Biochemist: Which surface of the target does this antibody Fv cover?

Structural biologist: A patch of ferredoxin made mostly of cysteine-bearing loops and neighbouring helices, where hydrophobic side chains lie among acidic ones. Every structure and binding outcome here is a computer prediction, not a measurement.

Biochemist: The ferredoxin sequence is: MADLSLKWKQNMHGKMFVDQSCIACDACVLAAPDNFKMDEDEGHAFVSKQPASAEEEAACKEAMDGCPVEAIGDFGEQEEA

The starting Fv is: VH: QVQLQQSGPGLVKPSGTLSLTCAVSGASSSINVYDSWVRQSPGRGLEWIGGIWFIGNPYYSPSLKSRVTMSVDQPKNQFSLHLTSVTAADTAVYYCARWDRGREYWGQGTLVTVSS VL: DIQLTQSPSSLSVSVGDRVTITCRASQANIGMMAWYQQKPGKAPKLLLYAISKLQSGVPSRFSGSGSGTDFTLTISSLQPEDFATYYCQHWNRLSFFGGGTKVEIK

The predicted pose of the binder on its target:
């Protein structure tokens, strides 16, 4: 499960986020190309756009479910405990 | 240049424990790596044993999960495999691998024979 | 658990041939799909990851494609150094390899 306290600051504010466990495997960018981008210089993905349609919501869920290292969460608007 | 050097005994008695270590050199240590072990029985395909990333979160092959443990020694840039209760079916070449941001590096392989 | 079925299990081909290897997953699942090359006595070498992204230093004659359950590795014009066994891999927490495809000289 992704860790909200480890989210990358590059993530656009919202429910979807990438945390620091990301290993730059590109699977999320493939699944949801409108919502995730790879920062090639820093070596991790980030949320470039929060999902804005039912299609994008489904794509982001697929990206989260397909992350090999569980680096993507959908609770980015919750406060850190 | 990144190199993965494997070490550990090549002969293990039945019911014993197979223990291998992979030492990584030639690159800066990164907390965003994925370390894994893969084996290949003689004349057969590749079998993933397990992987570990982000300190303390390993996943293991369902068929081996009850007998396998992996560990990371981050200061030494090393990771290890322990497989308990071995039988002849565990005879294989064992490889370590590290995924580092789109590049994957492999050890030289270690033939481990389980024989009395 | 994902089972990966590669076909064919072996190919007999000539230098210059176009080679296509398929990998079929037992269920549709978004995860990391990769392709490896292995030569006798050597560790596997990553060729492609995320279906179609070339590993650094891999020649552009290698390409990957696919979606859902069906994935392919293509070598557009086989070179002498490409005779090897090729494996697909699916990775999402757990990892699974296909059974391999041996590409042999005709």
């Amino acid at each position: 499960m992704a860790d909200l306290s480890l989210k990358w600051k590059q993530n656009m504010h919202g429910k979807m986020f990438v945390d620091q466990s990301c290993i730059a495997c590109d699977a999320c960018v493939l699944a949801a190309p409108d919502n995730f981008k790879m920062d090639e210089d820093e070596g991790h993905a980030f949320v470039s756009k929060q999902p804005a349609s039912a299609e994008e919501e489904a794509a982001c869920k697929e990206a989260m479910d397909g992350c090999p290292v569980e680096a993507i969460g959908d609770f980015g608007e919750q406060e850190e405990a | 240049q990144v190199q993965l050097q494997q070490s550990g005994p090549g002969l293990v008695k039945p019911s014993g424990t197979l223990s291998l270590t992979c030492a990584v050199s030639g690159a800066s240590s990164s907390i965003n790596v994925y370390d894994s072990w893969v084996r290949q029985s003689p004349g057969r395909g590749l079998e993933w044993i397990g992987g570990i990333w982000f300190i303390g979160n390993p996943y293991y092959s369902p068929s081996l999960k009850s007998r396998v443990t992996m560990s990371v020694d981050q200061p030494k840039n090393q990771f290890s495999l322990h497989l308990t209760s071995v039988t002849a079916a565990d005879t294989a070449v064992y490889y370590c691998a590290r995924w580092d941001r789109g590049r994957e590096y492999w050890g030289q392989g270690t033939l481990v024979t389980v024989s009395s | 658990d994902i089972q990966l079925t590669q076909s064919p299990s072996s190919l007999s081909v000539s230098v210059g041939d176009r080679v296509t290897i398929t990998c079929r997953a037992s269920q549709a699942n978004i995860g990391m799909m990769a392709w490896y090359q292995q030569k006798p006595g050597k560790a596997p070498k990553l060729l492609l990851y995320a279906i179609s992204k070339l590993q650094s230093g891999v020649p552009s004659r290698f390409s990957g494609s696919g979606s859902g359950t069906d994935f392919t590795l293509t070598i557009s014009s086989l070179q002498p150094e490409d005779f090897a066994t090729y494996y697909c891999q699916h990775w999402n927490r757990l990892s699974f390899f296909g059974g391999g495809t041996k590409v042999e000289i005709k």

Structural biologist: Numbering is sequential along each chain. HC and LC mark the antibody's heavy and light chains; unmarked residues are the target's. Each mutant is built on and compared with the reference, the best design so far.

Biochemist: Does the LC M32Y mutant bind less or more avidly than the starting design?

Structural biologist: Less avidly, by prediction. LC Met32, in CDR-L1, rests against Cys25, whereas tyrosine lies against Pro68 and Val69 in a shifted pose. HC Arg101 loses Ala24 and Gly43, and LC Arg93 loses its hydrogen bond to the Asp65 backbone. The rigid ring probably cannot fit where flexible methionine does.

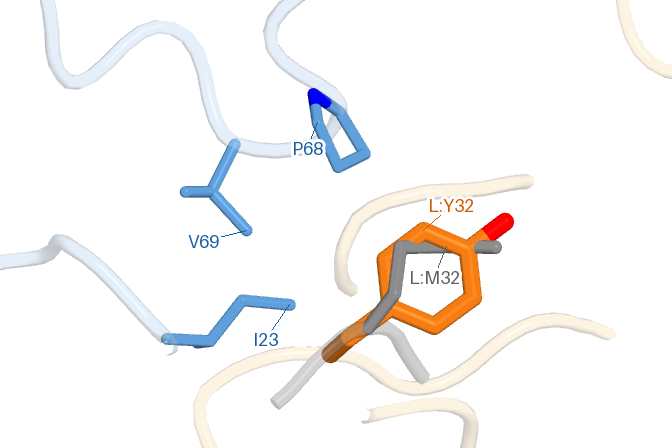
LC M32Y near Ile23, Pro68 and Val69, with the old binder laid onto the new pose; the old side chain is gray, the new one orange and target residues blue. Only one of the repeated predictions is pictured each time, with dashes for its possible hydrogen bonds; some don't hold up in repeat predictions, and the text doesn't count them.

Biochemist: Is binding impaired by HC V33A/HC F54M/LC G31F?

Structural biologist: Yes, predicted binding is badly impaired. HC Val33 only grazes Ile23, and neither its replacement nor either residue at HC 54 makes steady contact. LC Gly31 skims Ala27 and Gly66, while phenylalanine presses on Ala27, Leu30, Ala31 and Glu62. Added contact is evidently no guarantee, but no single edit can take the blame.

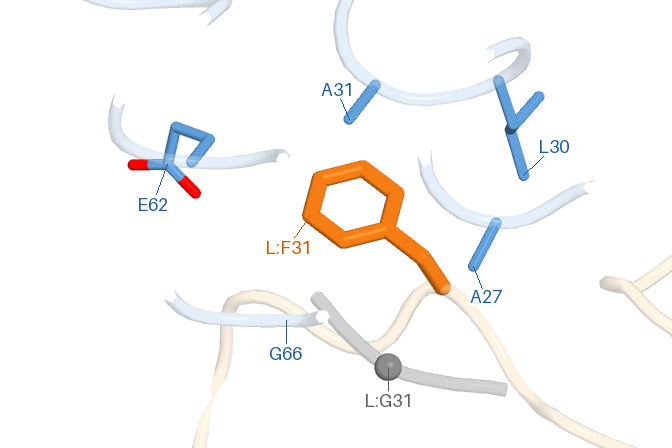
LC G31F beside Ala27, Leu30, Ala31, Glu62 and Gly66.

Biochemist: Does LC W91F improve binding, or is it a liability?

Structural biologist: It improves predicted binding and becomes the reference. LC Trp91, in CDR-L3, touches both Ile23 and Pro68. Phenylalanine keeps Pro68, and HC Tyr34 now meets Ile23. The smaller ring may let the two chains settle more comfortably around these hydrophobic residues.

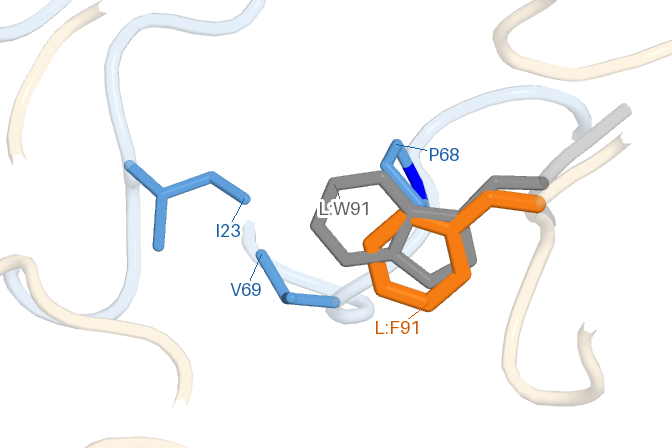
LC W91F with Ile23, Pro68 and Val69.

Biochemist: Does HC W99V make it a weaker binder?

Structural biologist: Yes, far weaker in the model. HC Trp99, in CDR-H3, covers Ile23 and Cys25 and hydrogen-bonds to the Ile23 backbone. Valine merely brushes Pro68 and Val69, and HC Ile55 loses Leu6. A short aliphatic side chain seemingly replaces neither the indole's broad face nor its hydrogen-bond donor.

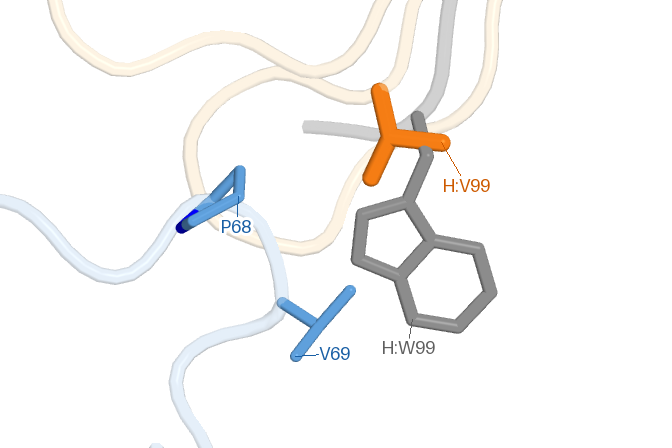
HC W99V near Pro68 and Val69, with the old binder laid onto the new pose.

Biochemist: What is the verdict on HC N32G: a help, a hindrance or neither?

Structural biologist: A predicted help, so it joins the reference. HC Asn32, in CDR-H1, grazes Trp8, Gln20, Cys22, Ile23, Glu42 and Gly43; glycine grazes only Cys22 and Ile23. Three new contacts form: HC Ile31 with Trp8, HC Trp53 with Ser21, and HC Ile55 with Gln20, though LC Arg93 loses its bond to the Asp65 backbone. Removing a loosely engaged polar side chain may let its neighbours approach.

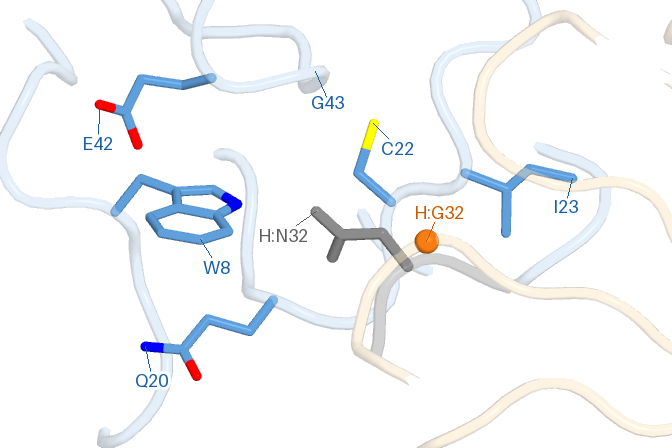
HC N32G amid Trp8, Gln20, Cys22, Ile23, Glu42 and Gly43.

Biochemist: Would the HC W99Y mutant lose grip on the target?

Structural biologist: Yes, its modelled grip loosens. Tyrosine keeps Ile23 but loses Cys25 and the backbone hydrogen bond. The three contacts just gained also disappear, as CDR-H2 finds other partners. An aromatic ring appears to do only part of tryptophan's job, which fits the larger drop with valine.

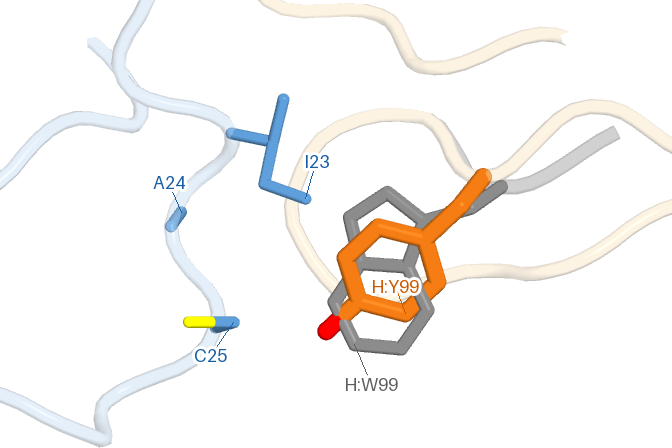
HC W99Y with Ile23, Ala24 and Cys25.

Biochemist: Does LC F91Y bind less or more avidly than the reference?

Structural biologist: Far less avidly, the prediction says. Phenylalanine sits against Pro68, but the tyrosine mutant cannot be placed reliably, so its contacts are unknown. Perhaps the hydroxyl is unwelcome in this hydrophobic spot. Size alone is an unlikely cause, since the larger tryptophan does hold a pose.

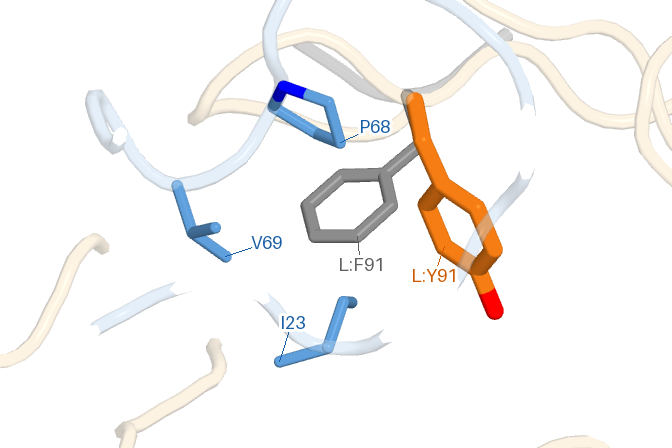
LC F91Y near Ile23, Pro68 and Val69, with the mutant laid onto the earlier design's pose.

Biochemist: Is binding impaired by HC Y34F?

Structural biologist: Yes, computed binding is impaired. Both rings, in CDR-H1, lie against Ile23, yet HC Ile31 and HC Ile55 lose Gln20, and HC Trp53 gives up Ser21 to HC Ile55. The hydroxyl may help position these loops, but it shows no hydrogen bond to the target, so the cause is uncertain.

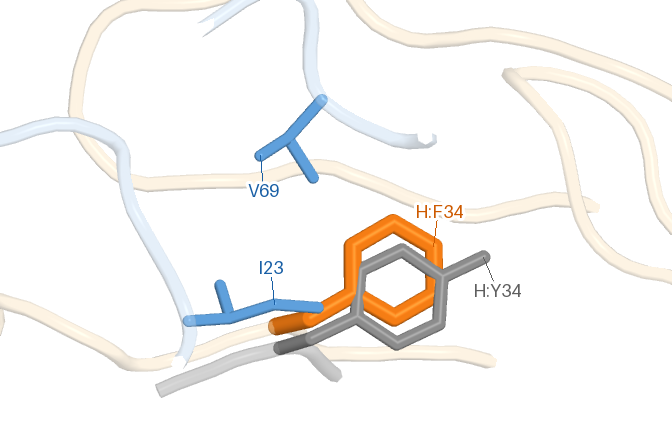
HC Y34F beside Ile23 and Val69.

Biochemist: Is HC W53H an improvement or a liability?

Structural biologist: Neither; it is predicted to be neutral, and the reference stays. HC Trp53, in CDR-H2, contacts Ser21 and Val69 and hydrogen-bonds to the Val69 backbone. Histidine keeps both contacts without that bond. HC Tyr34 gains Val69 and HC Ile55 gains Ser21, possibly compensating.

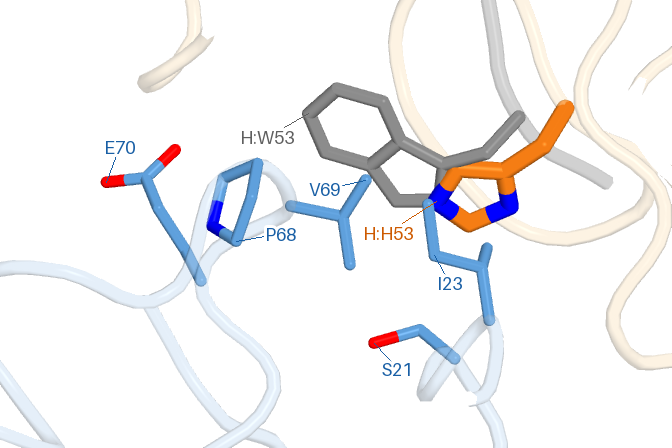
HC W53H among Ser21, Ile23, Pro68, Val69 and Glu70.

Biochemist: Is the HC G102L mutant a weaker binder?

Structural biologist: Yes, it is expected to be weaker. HC Gly102, in CDR-H3, lightly touches Ile23 and Ala24, while leucine finds no steady partner. HC Arg101 gains a hydrogen bond to the Glu42 backbone, but CDR-H2 rearranges, HC Trp53 leaving Ser21 and HC Ile55 leaving Gln20. Glycine may permit a loop shape that leucine disfavors.

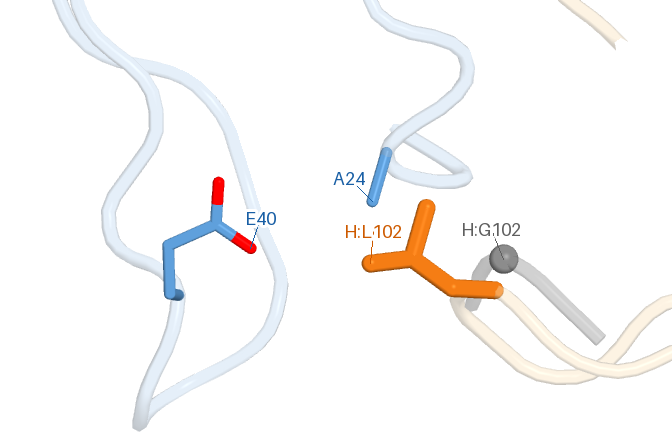
HC G102L near Ala24 and Glu40.

Biochemist: Is HC W53F a help, a hindrance or neither?

Structural biologist: A large hindrance, as predicted by the model. Phenylalanine keeps Ser21 and Val69 and loses the backbone hydrogen bond. Histidine does the same at no apparent cost, so that loss alone does not explain the drop.

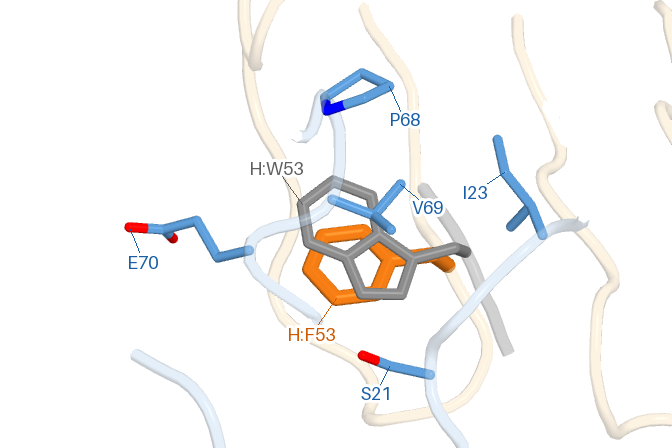
HC W53F among Ser21, Ile23, Pro68, Val69 and Glu70.

Biochemist: Would HC I31V/W53L/P58T lose grip?

Structural biologist: No, its predicted grip tightens, and all three edits enter the reference. HC Val31 keeps isoleucine's contacts with Trp8 and Gln20. HC Leu53 keeps Ser21 and Val69 without the hydrogen bond, and HC 58 makes no steady contact before or after. HC Tyr59 now rests on Val69 and bonds to its backbone, and HC Ile55 moves from Gln20 to Ser21. Two salt bridges go: LC Lys53 with Glu40, and LC Arg93 with Glu70. CDR-H2 may be seated better, but the credit cannot be divided among the edits.

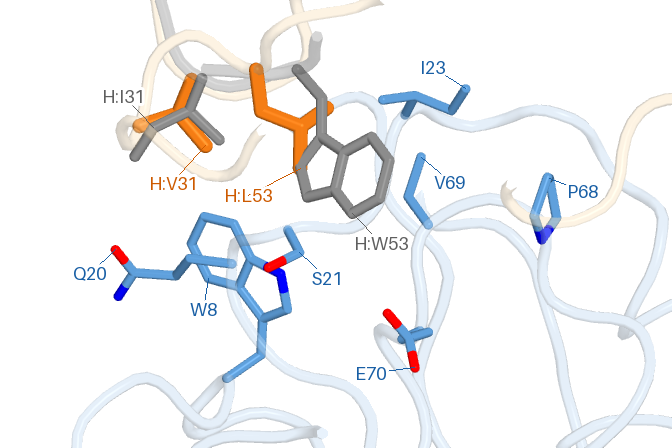
HC W53L and HC I31V with Trp8, Gln20, Ser21, Ile23, Pro68, Val69 and Glu70.

Biochemist: Does HC R101M bind less or more avidly?

Structural biologist: About equally avidly, by prediction, so it is not kept. HC Arg101, in CDR-H3, lies along Ala24 and Gly43; methionine retains only Gly43, while LC Lys53 regains its salt bridge to Glu40. The positive charge at HC 101 seems dispensable, even on this acidic target.

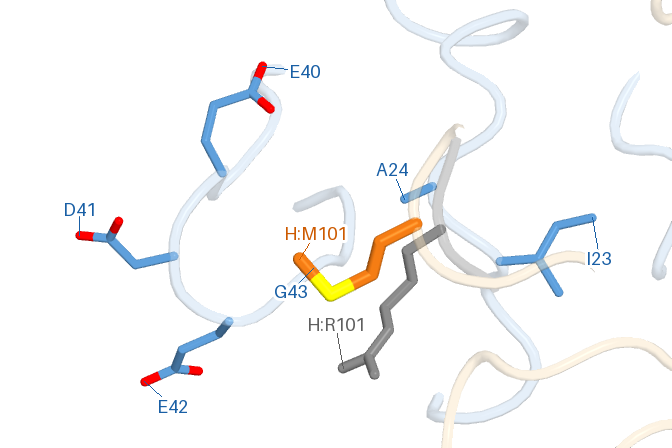
HC R101M near Ile23, Ala24, Glu40, Asp41, Glu42 and Gly43.

Biochemist: Is binding impaired by LC G31V?

Structural biologist: No, modelled binding is preserved, and the reference is unchanged. Valine, in CDR-L1, turns glycine's glancing touches on Ala27 and Gly66 into proper packing, but LC Ile30 loses Asp65. The gain and loss may cancel.

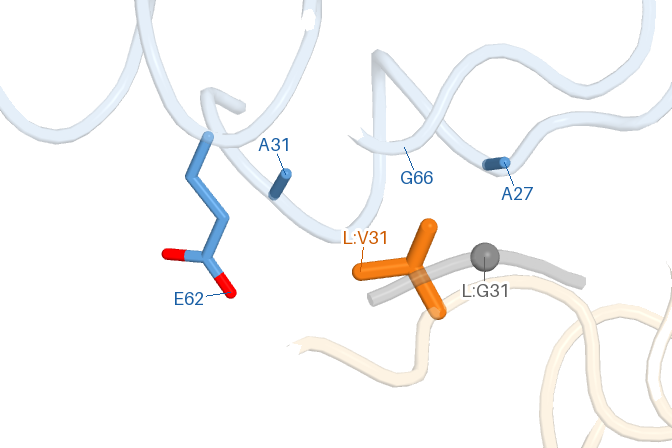
LC G31V beside Ala27, Ala31, Glu62 and Gly66.

Biochemist: Does LC R93K improve binding, or is it a liability?

Structural biologist: Neither; it is computed to be neutral, so arginine stays. Both residues, in CDR-L3, lie against Glu70 and make a backbone-to-backbone hydrogen bond with Pro68. That bond needs no particular side chain, which probably helps make this conservative swap harmless.

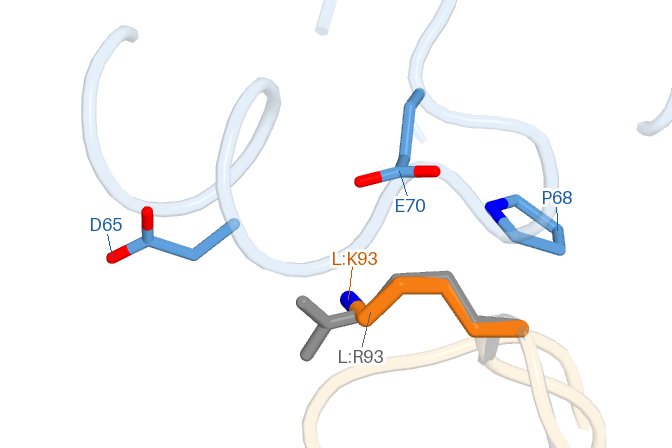
LC R93K with Asp65, Pro68 and Glu70.

Biochemist: Which design comes out best overall?

Structural biologist: The one carrying LC W91F and HC I31V/N32G/W53L/P58T. It is predicted to bind far better than the start, with a confidently modelled interface. Its sequence is: VH: QVQLQQSGPGLVKPSGTLSLTCAVSGASSSVGVYDSWVRQSPGRGLEWIGGILFIGNTYYSPSLKSRVTMSVDQPKNQFSLHLTSVTAADTAVYYCARWDRGREYWGQGTLVTVSS VL: DIQLTQSPSSLSVSVGDRVTITCRASQANIGMMAWYQQKPGKAPKLLLYAISKLQSGVPSRFSGSGSGTDFTLTISSLQPEDFATYYCQHFNRLSFFGGGTKVEIK

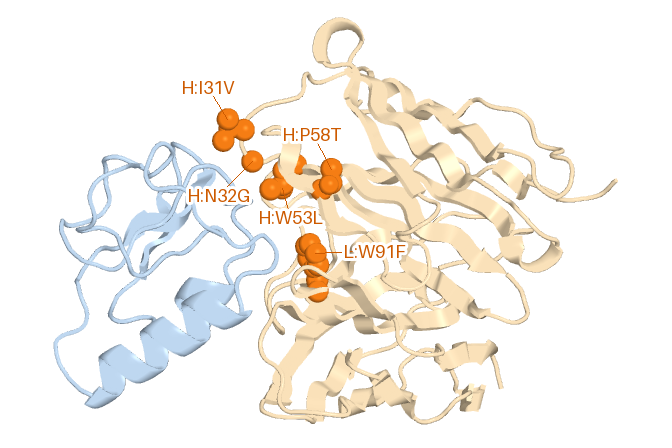
The final complex, with the target pale blue, the binder pale orange and side chains that differ from the start as orange spheres.

Biochemist: So what does this target want from a binder?

Structural biologist: The predictions favor close hydrophobic packing around Ile23, Cys25, Pro68 and Val69, backed by hydrogen bonds to the target's backbone. That means tryptophan at HC 99 over Ile23 and Cys25, tyrosine at HC 34 against Ile23, phenylalanine at LC 91 against Pro68, and flexible methionine at LC 32 against Cys25. They also favor glycine at HC 32 and HC 102. Leucine at HC 53 serves Ser21 and Val69, at least alongside HC Val31 and HC Thr58.

HC Tyr59 bonds to Val69 and Glu70, LC Asn92 bonds to the Asp65 backbone, and LC Lys53 pairs with Asp26, though none of these is tested by an edit. HC 101, LC 31 and LC 93 each tolerate a substitution without predicted gain.

The predictions argue against tyrosine at LC 32 or LC 91, phenylalanine at HC 34 or HC 53, leucine at HC 102, and shrinking HC Trp99. Fit appears to matter more here than added bulk.